Researcher: The target is a UspA domain protein from Salisediminibacterium: MNIVPHYEDAILEVTVDGEFTDEEITRLEAHFKEMKAGHSQVKMLLVIDNIHVTLKGLIEDLKFDMKYWNDFDKIAVVSDKKSVEIVTRLSSVLPKLEMKHFTLSKVTDATSWLKE

The starting minibinder is: MMTKEERKKRKEKLADKVLKIAAYLEEVDEEGDEELIEKIAEDLKELIEAGYPDIVFNILIGFSIVGDKKIFKEFIAFFYELIKQ

Predicted starting complex, target first:
């Protein structure tokens, strides 16, 4: 997992290519806390390529999500996975939060959407 | 006013709904059964109205990132038990 914070835009850029682990969620939480200290809402650019998720990693993601889900206003999910497209269609049920799906070739469009 | 037994039964029904949502998500993903999207959305809205928007967010994020069905089922079982508490 590669994490690039864009403090001026309140965007956490997270690229997941390979293992999704509990240690990496701990790193993500640290970056989120630092960004949240300066902003009321945080945006995420989530890039998902060839991902392998452990149960421990999912449980740590669950803890992170339950703690902070209300602190995000926009999440752009960049992936060629069909599951991402399904999820973003369903995300309209969530109050406050906007989620939008972009293919891997459209990461620039995803970044532009987060800044609107 | 709901009795203790009525509250337990309602929680079990909501927990069963989490299992159903997971099964429908897999069916849409594997077989392209687009008709299930509206049924999933209705069930997710019911969970949100019952006070579980955080669980709904987790189900959606978990489904988007998990490829292994056995791991996803174990993840969903955690929410099933959490609601039943």

Modeller: All structures here are computed, so every binding effect is a prediction rather than a measurement.

Researcher: Binder D54 touches target M66 and W69, and binder N58 touches target L62 and D65. Does D54->P/N58->S make the binder less sticky?

Modeller: No, it is predicted to be about equally sticky, so the parent stays. P54 keeps both contacts, while S58 hydrogen-bonds to target D65, perhaps offsetting the lost packing.

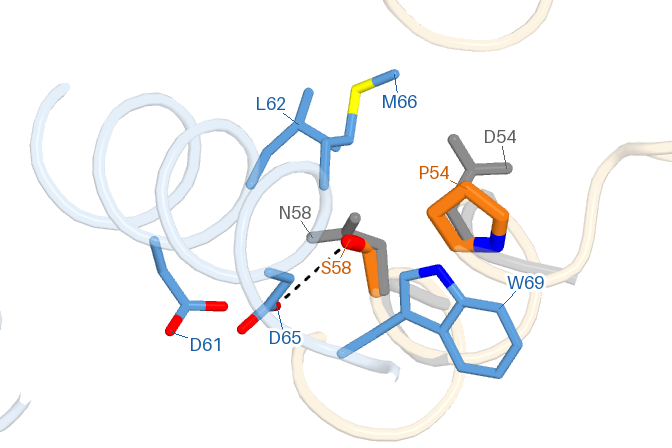
D54->P/N58->S near target L62, D65, M66 and W69, with old side chains gray, new ones orange and target residues blue. The close-ups each come from a single predicted structure, whose polar contacts are dashed; the text goes by what most predictions agree on, which may be fewer bonds.

Researcher: V56 rests on target L94, and I65 on target F20, I51, V53 and L58. Is V56->W/I65->M enhancing, neutral or detrimental?

Modeller: Strongly detrimental, by prediction. W56 only grazes target L94, and M65 keeps just target I51. Both replacements seem to fit these hydrophobic sites poorly.

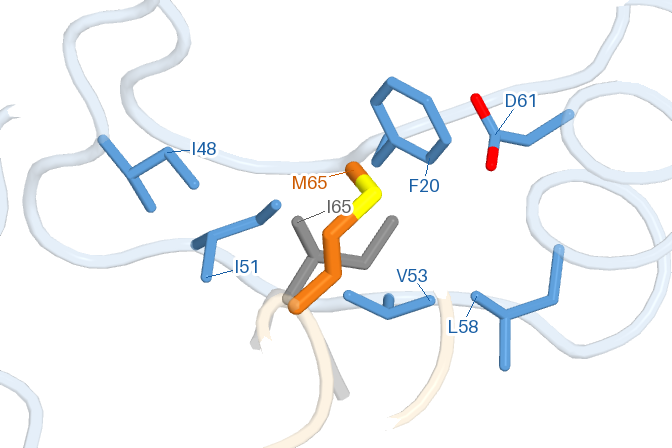
I65->M near target F20, I51, V53 and L58.

Researcher: Loop residue G32 grazes target K82, while F75 meets target L58 and L62. Would G32->Q/F75->V help engagement?

Modeller: No, it is expected to hinder it. Q32 only brushes the target. V75 reaches both leucines but probably covers them less fully.

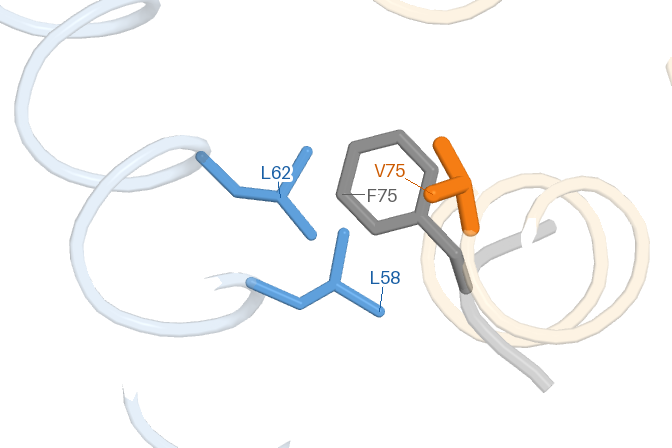
F75->V beside target L58 and L62.

Researcher: L44 contacts target L90 and V93; F57 contacts target D65, W69, I75, L94 and L97. Can I order L44->Q/F57->L without losing binding?

Modeller: No, predicted binding drops. Q44 keeps only target V93, and L57 only target W69 and L94, suggesting that too much hydrophobic packing is lost.

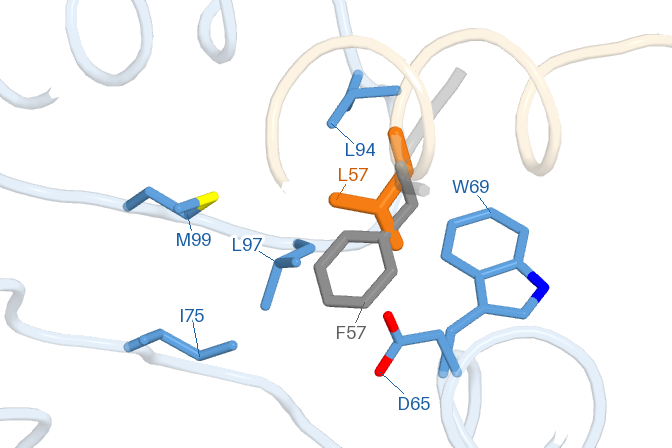
F57->L near target W69, I75, L94 and L97.

Researcher: E34 forms a salt bridge with target R89, and I40 touches target L90. What would you expect from E34->F/I40->Q?

Modeller: Expect much weaker binding. F34 lies against target E85, I86 and R89, which apparently cannot make up for losing both the charge pair and position 40's contact.

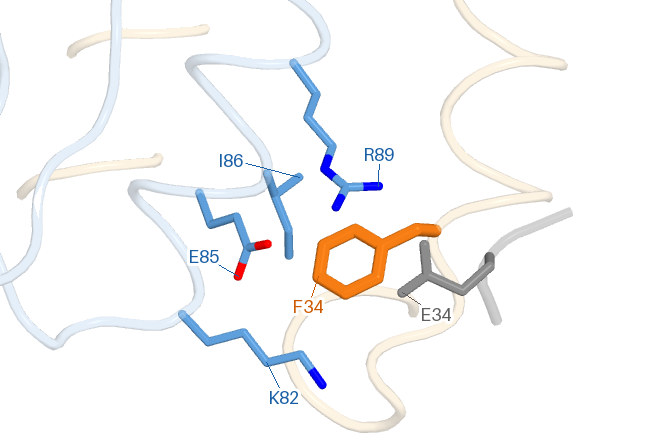
E34->F near target E85, I86 and R89.

Researcher: I37 sits on target L90, and K45 on target V93. Is the I37->R/K45->R variant less sticky?

Modeller: Yes, less sticky in the model. Both contacts survive, but R37 brings positive charge close to target R89, probably causing repulsion.

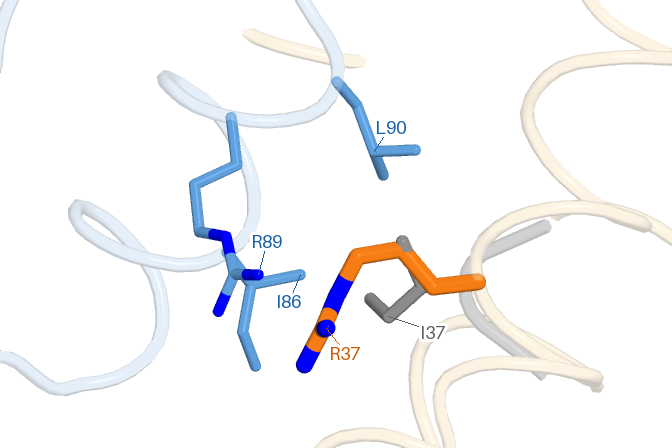
I37->R near target R89 and L90.

Researcher: How would you classify I37->Q/N58->H, changing residues that touch target L90 and target L62 and D65, respectively?

Modeller: Predicted to be severely detrimental. Q37 hydrogen-bonds to target R89, and H58 to target D65 and the L62 backbone. Yet binder E34's salt bridge and some packing on target L90 vanish, which may outweigh the new bonds.

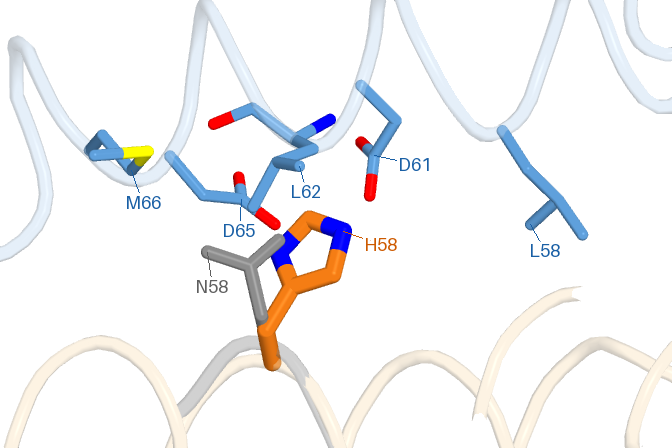
N58->H near target D61, L62 and D65.

Researcher: L25 skims target I86 and L90, and V56 contacts target L94. Should L25->Y/V56->M help?

Modeller: No, it is expected to hinder engagement greatly. M56 retains its contact, but Y25 has no stable one, and binder V28 and I40 lose their packing. The added bulk may displace the binder's helices.

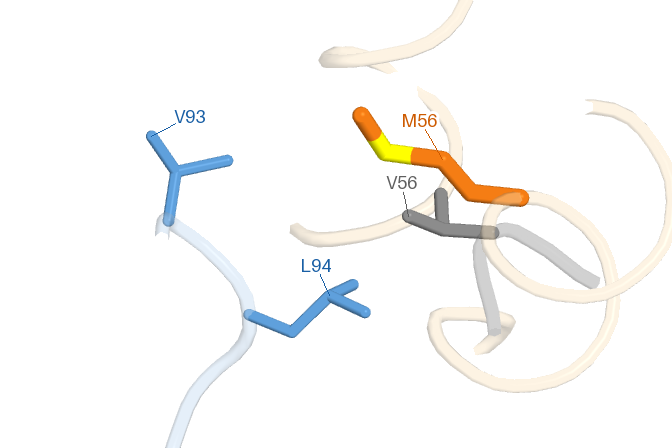
V56->M beside target V93 and L94.

Researcher: D29 brushes target K82, S83 and I86. S64 touches target V84 and V87 and makes a backbone hydrogen bond with target S83. Is D29->V/S64->A safe to order?

Modeller: Yes, predicted binding improves, and this becomes the parent. V29 settles against target S83 and I86, while A64 keeps serine's contacts. Less polar side chains plausibly suit this greasy patch, though either mutation could be responsible.

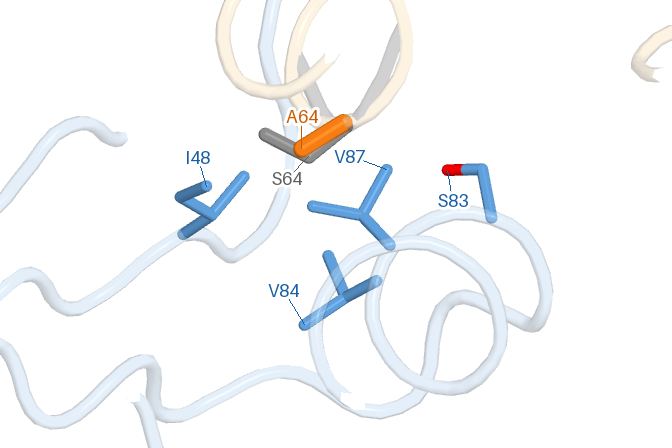
S64->A near target S83, V84 and V87.

Researcher: F78 and F79, in the binder's fourth helix, both touch target L62. What happens with F78->W/F79->W?

Modeller: Expect weaker binding. Both keep that contact and W78 adds target I59, but binder A64, V66 and I71 each lose an interaction. The larger rings may shift the fit.

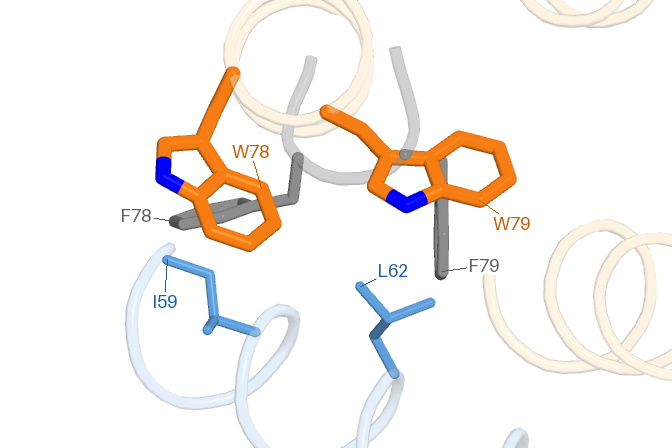
F78->W/F79->W near target I59 and L62, with the old binder overlaid on the new pose.

Researcher: V56 meets target L94, and A64 meets target S83, V84 and V87. Does V56->Y/A64->T reduce stickiness?

Modeller: Yes, predicted stickiness falls sharply. Y56 hydrogen-bonds to the target L90 backbone, but T64 loses the bond with target S83, and binder I65 leaves target V53 and L58. Crowding is a plausible cause.

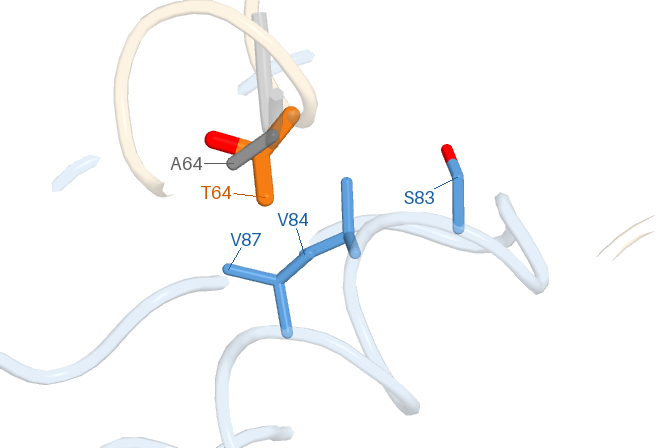
A64->T near target S83, V84 and V87.

Researcher: E34 pairs with target R89, and I65 occupies the cluster around target F20. Which class does E34->D/I65->S fall into?

Modeller: Detrimental, as modelled. D34 preserves the salt bridge. S65 makes a backbone hydrogen bond with target K81 but abandons the hydrophobic cluster, the likelier cost.

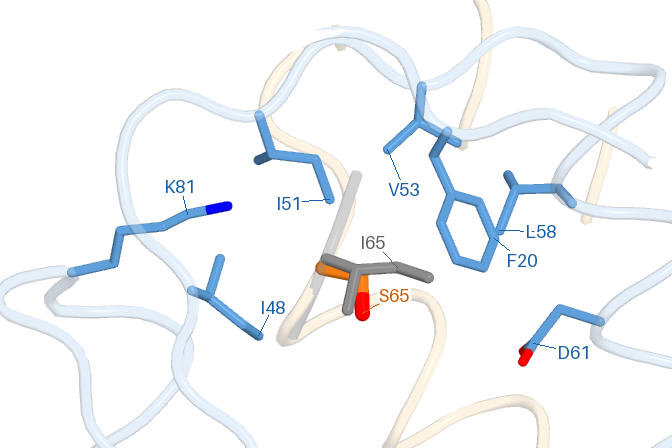
I65->S near target F20, I51, V53, L58 and K81.

Researcher: I40 touches target L90, and I71 target L55. Would I40->E/I71->F aid engagement?

Modeller: No, predicted engagement suffers. F71 moves to target V53, while E40 places a charge against target L90, probably a poor match.

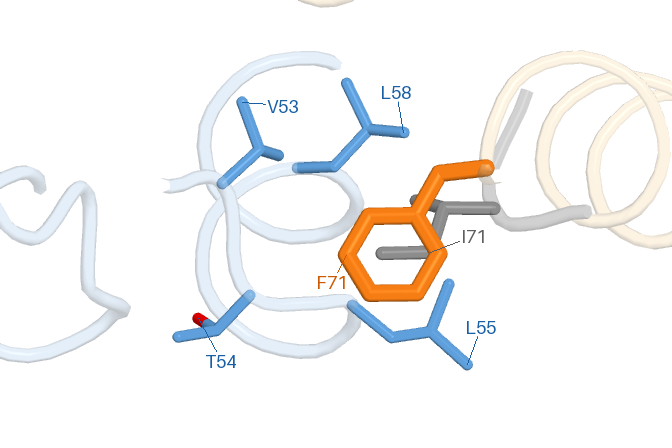
I71->F near target V53 and L55.

Researcher: E26 has no stable target contact, while N58 meets target L62 and D65. Can I order E26->L/N58->S without worry?

Modeller: Yes, binding is expected to improve, making this the parent. S58 touches target D65, and binder I55 and I61 gain contacts with target M66 and D65, respectively. L26 stays off the interface, and N58->S brought no gain alongside D54->P, so the cause is unclear.

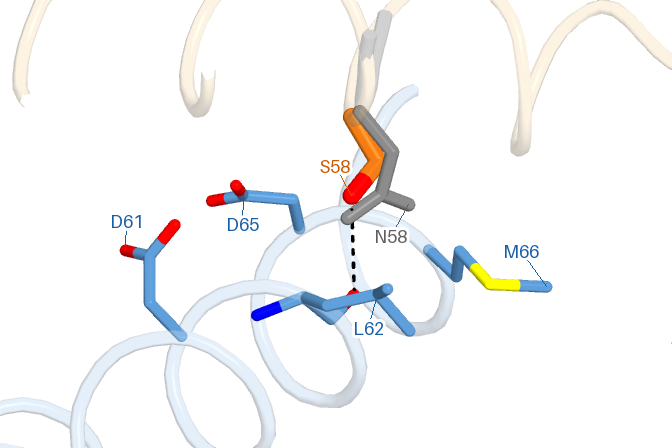
N58->S near target L62, D65 and M66.

Researcher: I37 rests on target L90, and loop residue V66 on target L58. What do you expect from I37->Q/V66->I?

Modeller: Probably weaker binding in the model. I66 keeps its contact and adds a backbone bond with target K81. But Q37 hardly reaches the target, and binder E34's salt bridge disappears, as in the earlier Q37 variant, which points toward the glutamine.

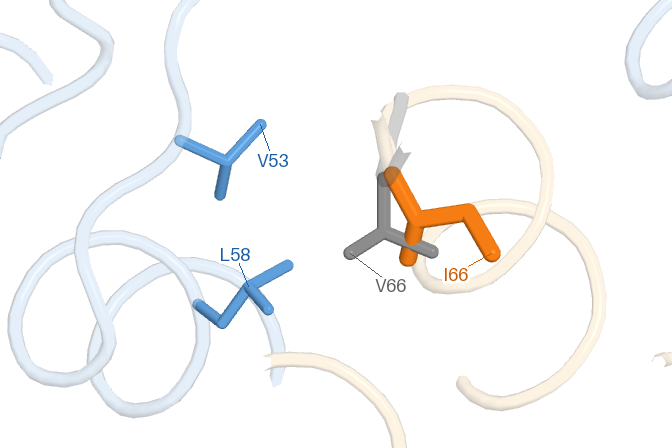
V66->I near target V53 and L58.

Researcher: V28 touches target I86, and D54 target M66 and W69. Is V28->F/D54->A less sticky?

Modeller: Yes, it is predicted to be. Both positions keep their partners, and the small losses elsewhere offer no clear explanation.

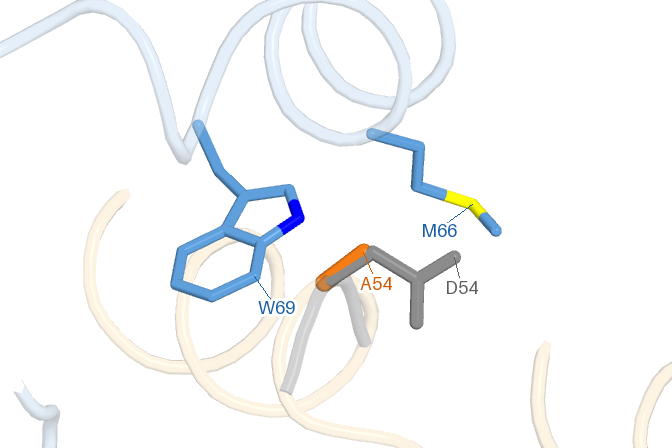
D54->A beside target M66 and W69.

Researcher: S58 contacts target D65, and A64 target V87. Is S58->F/A64->W enhancing, neutral or detrimental?

Modeller: Highly detrimental, by prediction. F58 switches to target L62 and W64 reaches target I48, V84 and V87, but binder V29, P53 and I55 lose contacts. Two large rings may wedge the surfaces apart.

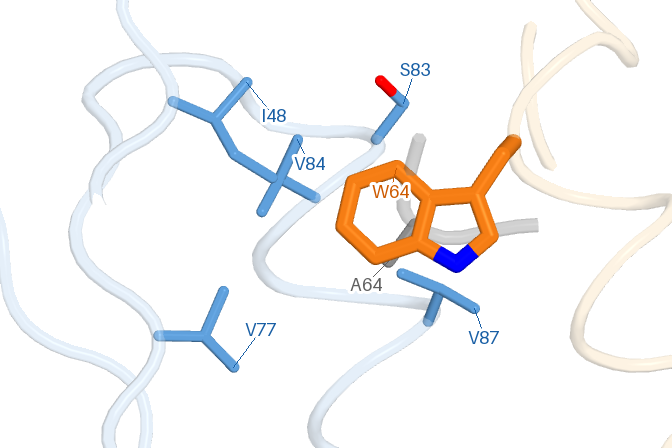
A64->W near target I48, V84 and V87.

Researcher: I71 lies on target L55, and F75 on target L58 and L62. Would I71->T/F75->M help?

Modeller: Yes, it is expected to help, and it becomes the parent. T71 takes over target L58, M75 keeps target L62, and binder I65 and F78 gain target I51 and K63, respectively. Together, the slimmer residues may let the fourth helix seat better.

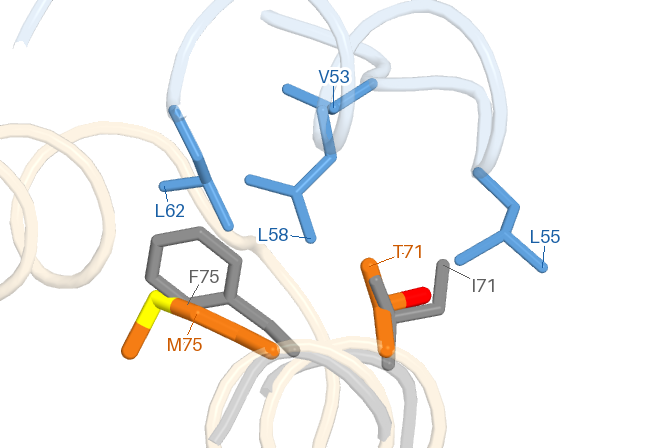
I71->T/F75->M near target L55, L58 and L62.

Researcher: I37 now only skims target R89 and L90, while L60 contacts target V87, L90 and S91. Can I order I37->V/L60->M without losing binding?

Modeller: Yes, predicted binding holds about steady, so the parent stays. V37 touches target L90, and M60 adds target L94. Both remain hydrophobic, which probably explains the tolerance.

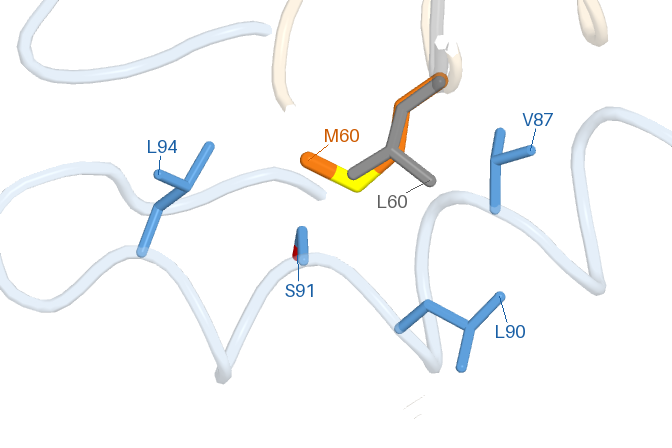
L60->M near target V87, L90, S91 and L94.

Researcher: Which design is best overall?

Modeller: The one carrying E26->L/D29->V/N58->S/S64->A/I71->T/F75->M, with a confidently modelled interface and far better predicted binding than the start: MMTKEERKKRKEKLADKVLKIAAYLLEVVEEGDEELIEKIAEDLKELIEAGYPDIVFSILIGFAIVGDKKTFKEMIAFFYELIKQ

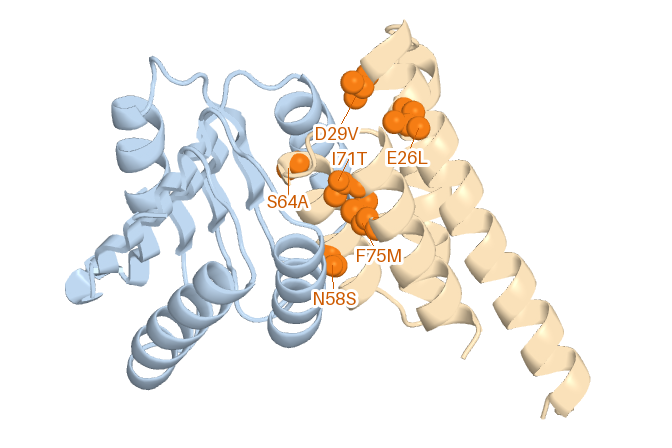
The final complex, with the target pale blue, the binder pale orange and the changed side chains as orange spheres.

Researcher: What does this target want from a binder?

Modeller: The predictions favor close-fitting hydrophobic cover, although the mutations come in pairs, so single-position preferences are inferences. Target I86, V87, L90, V93 and L94 suit aliphatic side chains at binder 28, 29, 37, 40, 44, 48, 56 and 60. Binder F57 supplies a ring spanning target W69, I75, L94 and L97, while binder I65 fills the cluster of target F20, I51, V53 and L58. On the fourth helix, T71 with M75 is favored against target L58 and L62, alongside phenylalanines at 78 and 79. An acidic residue at binder 34 complements target R89.

The predictions also favor small residues at binder 58 and 64. Avoid enlarging those positions or binder 56, putting polar or charged residues at binder 37, 40, 44 or 65, and trading the existing fit for extra hydrogen bonds.